Substitutions in a minibinder against a bacterial plasmid stabilization protein

The target was a bacterial plasmid stabilization protein: MIPYSFHPEAEAELVGAALFYESRMVGLGRAFATEVERTVSLIREHPDAGSPAGLPHRQMRVHRFPYSVVYRRDQESLLILAVAHQRRHPGYWRRRV

The starting minibinder was: MAELTPEQREKVKAIMRRVAADPDEYTQAELEQMFADVGIDDPWSAIEQVRSDFADDEDVVYKVIHVLAADELQ

The two are predicted to dock like this:
């Protein structure tokens, strides 16, 4: 599978959302993290399957939760730019490098 | 939050089934008000208490949570 990394701010978004969900319901933060992990795995297997989010960026919805994984392909690797809540301003992550 | 009475449990489940049937028709604020109208001030705790009653259809729980968390921005 294609190598990947998380932008530090995307990792913070993942952790923050997982903590929020776990604080509301035991096991829900783990469920969220599992669905994000599954989404990243799908992206790694099919990098072109995500919806355009302003090229070169793409996004893939996280199953069951109001989040998308925003990513771009840098030649032979992937950068996960955001774990973005659906209500955030579109493209707020565009300055992440 | 205190344990839900049997009457409260049935009202919570009825709300959850209605919302899950068409989650796009409801905002977070509307869902919170539906719970408040039946005396529930903590929807998250109420949903947790009835969660096991949806073990054979857990998508109901996730559809409701999707609506309830729709405005959770930081």
């Amino acid at each position: 599978m294609i190598p990947y990394s998380f932008h530090p701010e995307a990792e913070a978004e993942l952790v923050g959302a997982a903590l929020f969900y776990e604080s509301r319901m035991v096991g829900l933060g783990r469920a969220f993290a599992t669905e994000v992990e599954r989404t990243v795995s799908l992206i790694r297997e099919h990098p072109d399957a995500g919806s355009p989010a302003g090229l070169p960026h793409r996004q893939m919805r996280v199953h069951r939760f109001p989040y998308s994984v925003v990513y771009r392909r840098d030649q032979e690797s992937l950068l996960i730019l955001a774990v973005a809540h659906q209500r955030r301003h579109p493209g707020y992550w565009r300055r992440r490098v | 939050m205190a344990e839900l009475t049997p009457e409260q449990r049935e009202k919570v489940k009825a709300i959850m089934r209605r919302v899950a049937a068409d989650p796009d028709e409801y905002t977070q604020a509307e869902l919170e008000q539906m719970f408040a109208d039946v005396g529930i001030d903590d929807p998250w705790s109420a949903i947790e208490q009835v969660r096991s009653d949806f073990a054979d259809d857990e998508d109901v729980v996730y559809k409701v949570i999707h609506v309830l968390a729709a405005d959770e921005l930081q």

All structures and binding changes described here were computed rather than measured.

The first candidate changed binder Asp59 to Asn and Asp71 to Arg, which weakened the predicted association relative to the reference (the best design so far, here the starting one). The aspartates had formed salt bridges with target Arg64 and Arg87, respectively. Without them the binder sat differently, with Asn59 hydrogen bonding to target Glu11 and Arg71 grazing target Glu37. The pair probably made a poorer charge match to the arginine-rich site.

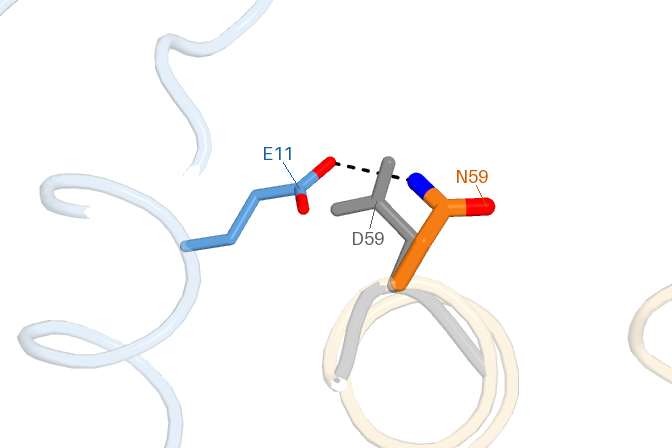
Asp59 to Asn near target Glu11, with the old binder laid onto the new pose, the old side chain gray, the new one orange and the target's residues blue. Each close-up shows one of several predicted models, with close polar atoms joined by dashes; some don't hold up in repeat predictions, and the text doesn't count them.

Given Glu48 to Gln, the binder was expected to bind better, and this candidate became the reference. Both side chains lay against target Met25, where a neutral amide may be easier to accommodate than a charge. Elsewhere, binder Ala69 gained contact with target Phe20, and binder Leu73 with target Phe20 and Tyr21, although binder Asp71 lost its salt bridge.

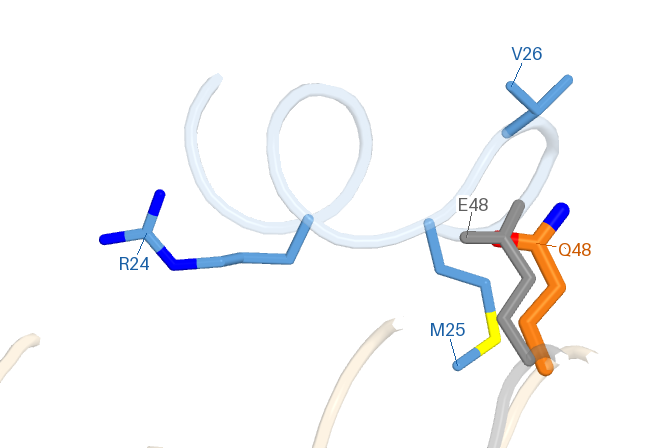
Glu48 to Gln beside target Arg24, Met25 and Val26.

What Glu58 to Pro did to predicted binding was reduce it sharply. The glutamate had formed a salt bridge with target Arg64, which proline scarcely reached. Proline also lacks a backbone amide hydrogen and may have disturbed the binder's fourth helix, where it sat.

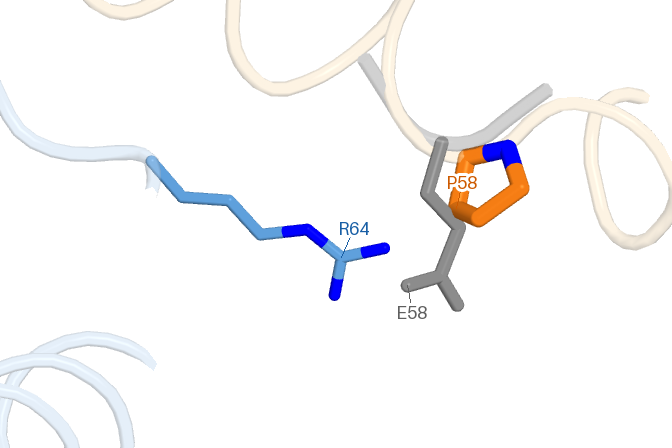
Glu58 to Pro beside target Arg64.

With His66 to Asn and Glu72 to Asp, the modelled complex seemed far more tightly bound, and both substitutions entered the reference. His66 had hydrogen bonded to target Gln86, whereas Asn66 bonded to the backbone of target Arg64 and kept the contact with target Pro66. Asp72, in the binder's terminal loop, rested on target Phe20 as the glutamate had, and binder Asp71 regained its salt bridge to target Arg87. The new backbone bond was a plausible contributor, but neither substitution was tried alone.

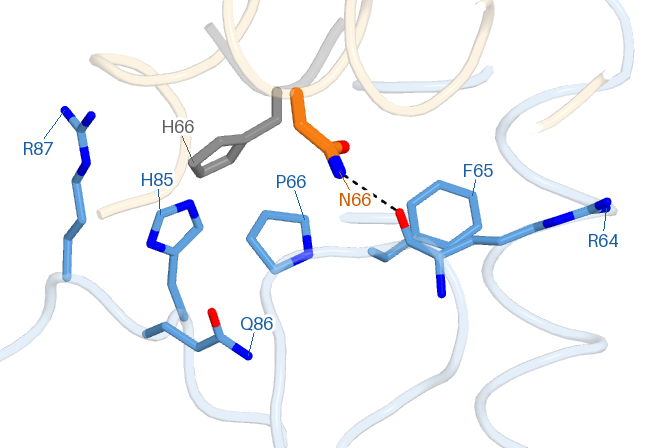
His66 to Asn among target Arg64, Phe65, Pro66 and Gln86.

Predicted binding by the Tyr62 to Trp candidate trailed that of the reference. From the fourth helix, tryptophan kept the tyrosine's contacts with target Arg64 and Phe65 and added target Leu28. However, binder Arg51 and Ile65 came away from target Met25, and binder Asp59 lost its salt bridge, suggesting that the larger ring fitted at the expense of the surrounding interface.

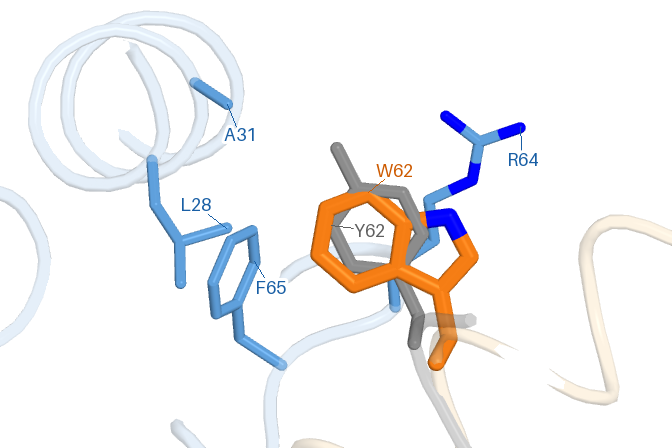
Tyr62 to Trp among target Leu28, Ala31, Arg64 and Phe65.

With Trp44 to Leu and Arg51 to Phe, both in the third helix, computed binding worsened greatly. Leu44 retained the tryptophan's contact with target Arg24 and added target Met25, which Phe51 touched just as the arginine had. Binder Leu73 lost target Ala17, but other contacts appeared, including a salt bridge from binder Asp72 to target Arg24. These changes did not explain so large a drop.

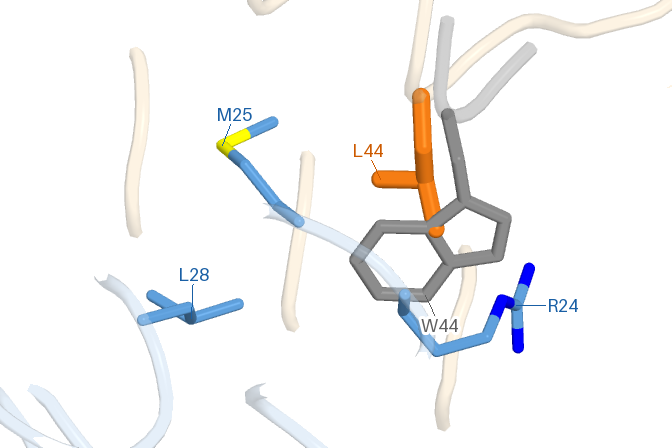
Trp44 to Leu beside target Arg24, Met25 and Leu28.

Relative to the reference, Asn66 to Lys weakened the modelled association. The bond to the backbone of target Arg64 disappeared, and the binder adopted another pose, with the lysine hydrogen bonding to target Tyr4 and lying against target Glu37. A long, positive side chain was probably ill suited to a spot so near a target arginine.

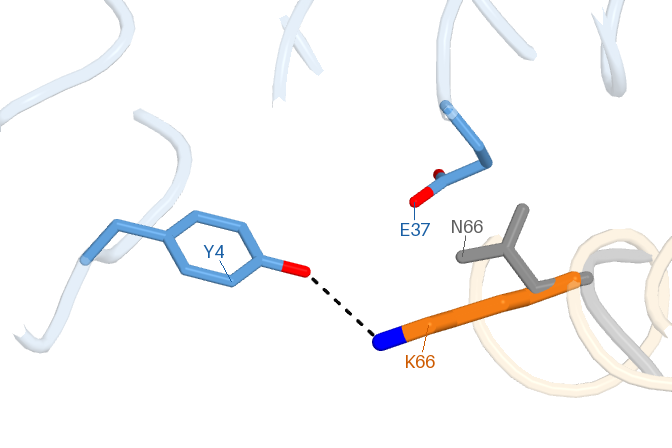
Asn66 to Lys near target Tyr4 and Glu37, with the old binder laid onto the new pose.

Given Leu73 to Glu, the binder was predicted to bind about as well, so the reference stayed unchanged. The leucine had nestled against target Ala17, Phe20, Tyr21 and Tyr67, while glutamate only brushed Phe20. New contacts may have compensated: binder Gln74 met target Phe20 and hydrogen bonded to target Tyr67, and binder Tyr62 reached target Leu28.

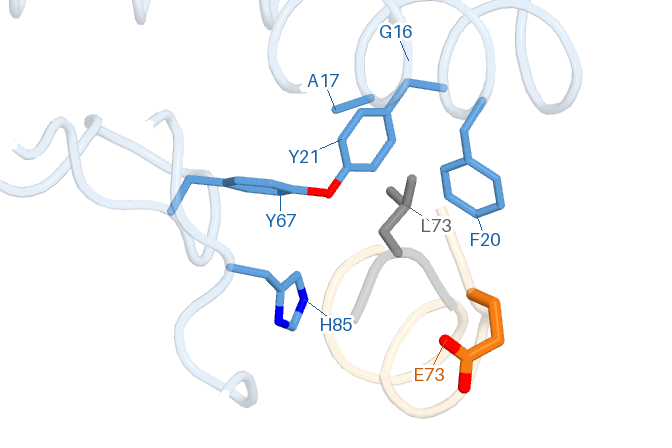
Leu73 to Glu among target Ala17, Phe20, Tyr21 and Tyr67.

Asp59 to Glu with Ala70 to Ile did essentially nothing to predicted binding, and neither was kept. The longer acid preserved the salt bridge to target Arg64. In the terminal loop, position 70 exchanged a backbone hydrogen bond to target Arg87 for packing against target His85 and Arg87, possibly an even trade.

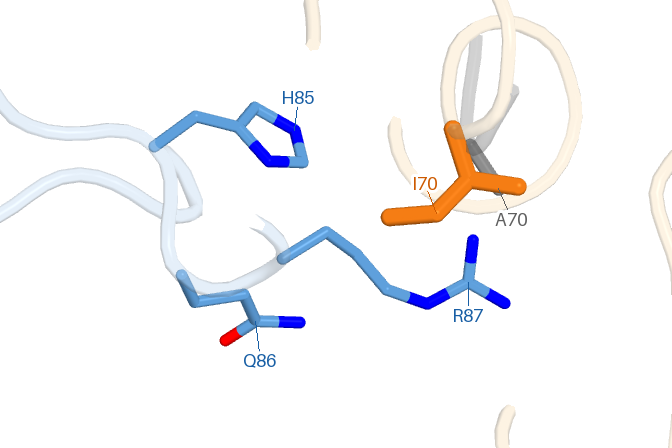
Ala70 to Ile beside target His85, Gln86 and Arg87.

With Arg51 to Ala, the modelled complex seemed about as tightly bound, and the reference stood. The arginine had leaned on target Met25, while alanine made no lasting contact, so that interaction apparently contributed little.

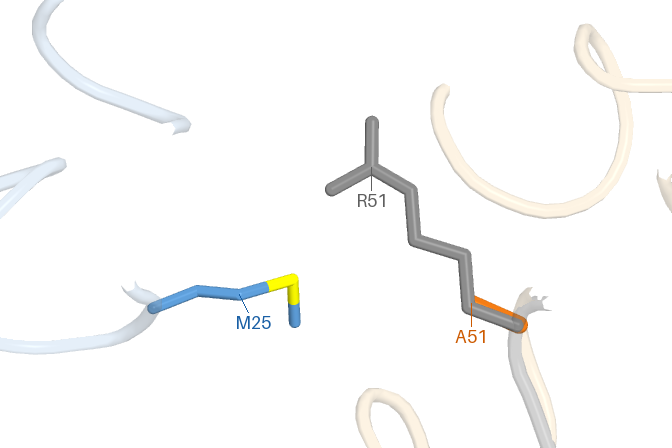
Arg51 to Ala near target Met25.

For Ile47 to Glu with Tyr62 to His, predicted binding fell far behind that of the reference. Ile47 had packed against target Met25, and Tyr62 against target Arg64 and Phe65. The new binder could not be placed reliably, leaving its contacts unknown. Making both packing residues more polar may have undermined the interface, though their effects could not be separated.

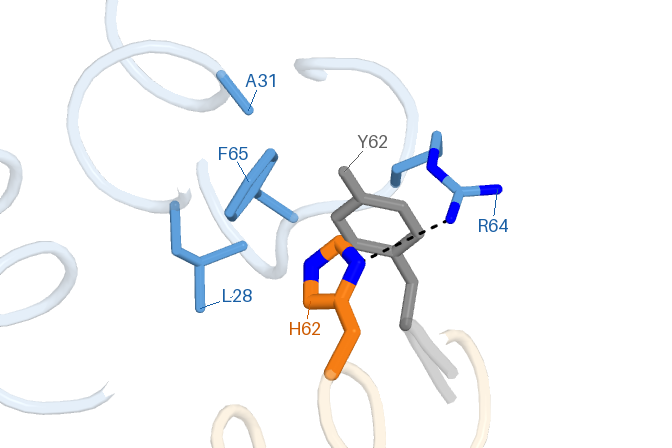
Tyr62 to His with target Leu28, Ala31, Arg64 and Phe65.

Computed binding with Ser52 to Ala held, and the serine stayed. Neither residue at this third-helix position consistently touched the target, which fitted the neutral result.

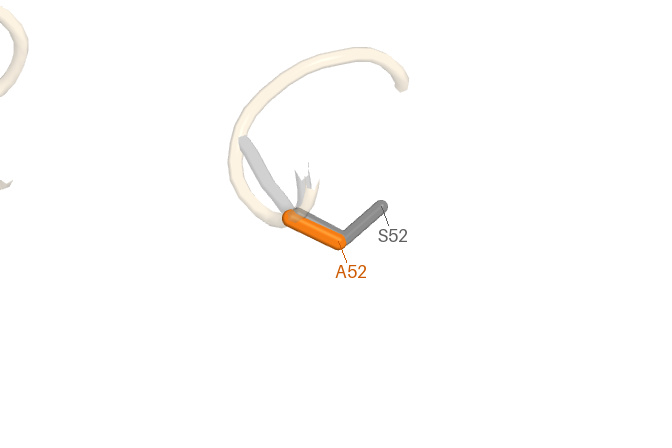
Ser52 to Ala, with no target residue close enough to be drawn.

Together, Tyr62 to Phe and Leu73 to Ala weakened the predicted association. Phe62 kept target Arg64 and Phe65 and added target Leu28, but Ala73 gave up the leucine's largely aromatic patch and only skimmed target His85. Lost packing was an incomplete explanation, since glutamate at 73 had been tolerated. The missing tyrosine hydroxyl, or a lack of compensation by binder Gln74, may also have mattered.

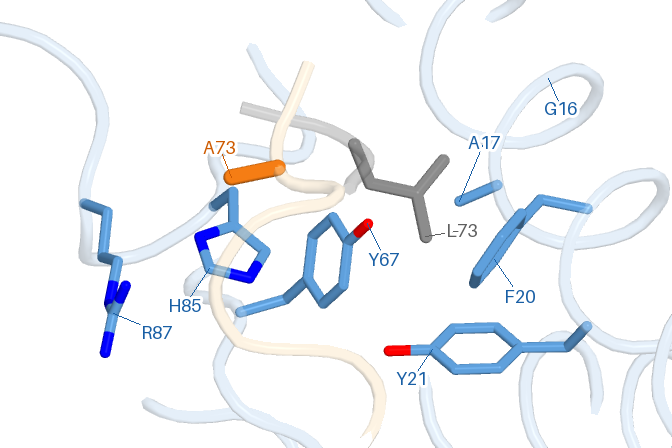
Leu73 to Ala among target Ala17, Phe20, Tyr21, Tyr67 and His85.

Given Gln74 to Tyr, the binder was expected to bind much as before, and the substitution was not adopted. The glutamine had touched target Arg87, and the ring extended this to target His85 and Arg88. Extra contact may have been worth little at a chain end, which is often mobile.

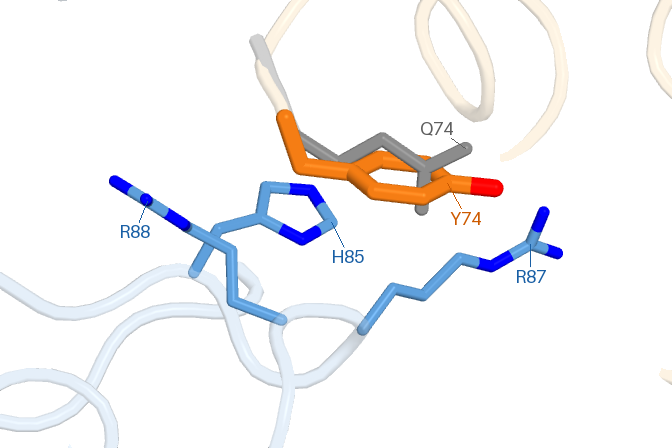
Gln74 to Tyr beside target His85, Arg87 and Arg88.

The effect of Arg51 to Glu on computed binding was negligible, leaving the reference in place. Contact with target Met25 became marginal, while binder Trp44 came to rest on that methionine. The sign of the charge at 51 seemed unimportant.

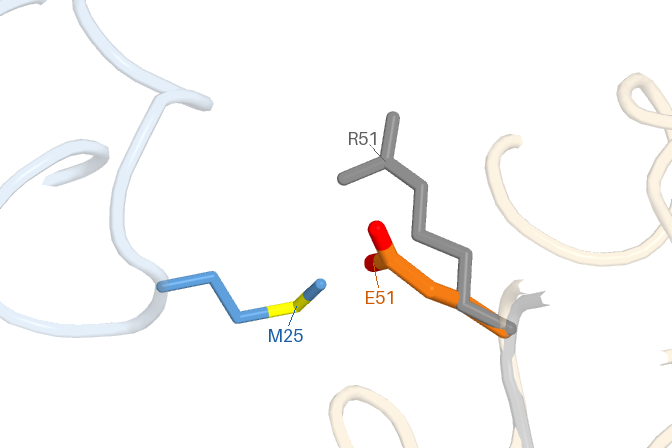
Arg51 to Glu near target Met25.

With Arg51 to Lys, the predicted complex seemed about as tight as the reference, which was retained. Lysine kept the positive charge but replaced the arginine's packing with glancing contact on target Met25 and Val26, again suggesting a peripheral position.

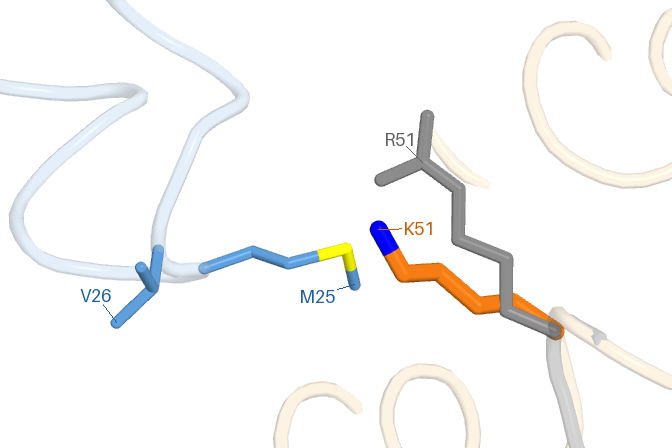
Arg51 to Lys near target Met25 and Val26.

Modelled binding by the candidate with Asn66 to Asp and Leu73 to Phe lagged far behind that of the reference. Asp66 still touched target Pro66 but lost the bond to the backbone of target Arg64, probably because a carboxylate cannot donate a hydrogen bond as an amide can. Phe73 left the leucine's patch for target His85. Either substitution, or both, could have caused the loss.

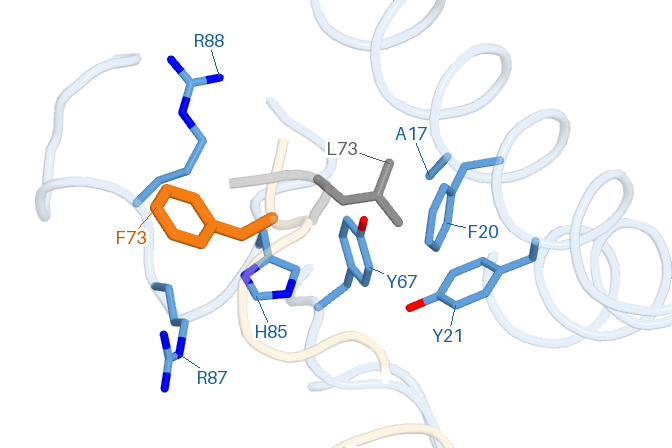
Leu73 to Phe among target Ala17, Phe20, Tyr21, Tyr67 and His85.

The best design overall carried Glu48 to Gln, His66 to Asn and Glu72 to Asp. Its interface was modelled with confidence, and it was predicted to bind far better than the start: MAELTPEQREKVKAIMRRVAADPDEYTQAELEQMFADVGIDDPWSAIQQVRSDFADDEDVVYKVINVLAADDLQ

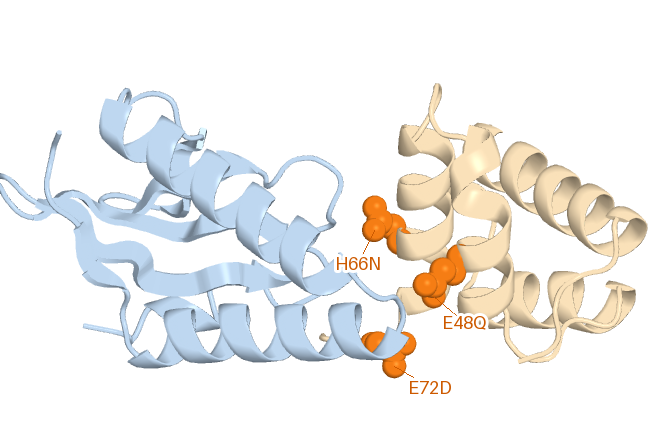
The final complex, with the target pale blue, the binder pale orange and the side chains that differ from the start as orange spheres.

Against this target, the predictions favored acidic binder residues at 58 and 59 facing target Arg64, and a small amide at 66 bonding to that arginine's backbone, in combination with Asp72. Binder Asp71 paired with target Arg87, though one improvement came without that bridge. Around target Met25 and Leu28, the favored design placed uncharged Ile47, Gln48 and Ile65. Binder Trp44 lay on target Arg24, Tyr62 on target Arg64 and Phe65, and Leu73 on the patch around target Phe20, although glutamate was also tolerated at 73.

The predictions disfavored proline at 58, tryptophan at 62 and lysine at 66. They also disfavored the paired substitutions that removed the acids at 59 and 71, made 47 and 62 more polar, or combined Leu44 with Phe51, Phe62 with Ala73, or Asp66 with Phe73. Single substitutions at 51, 52 and 74 made little predicted difference, even when they added contact.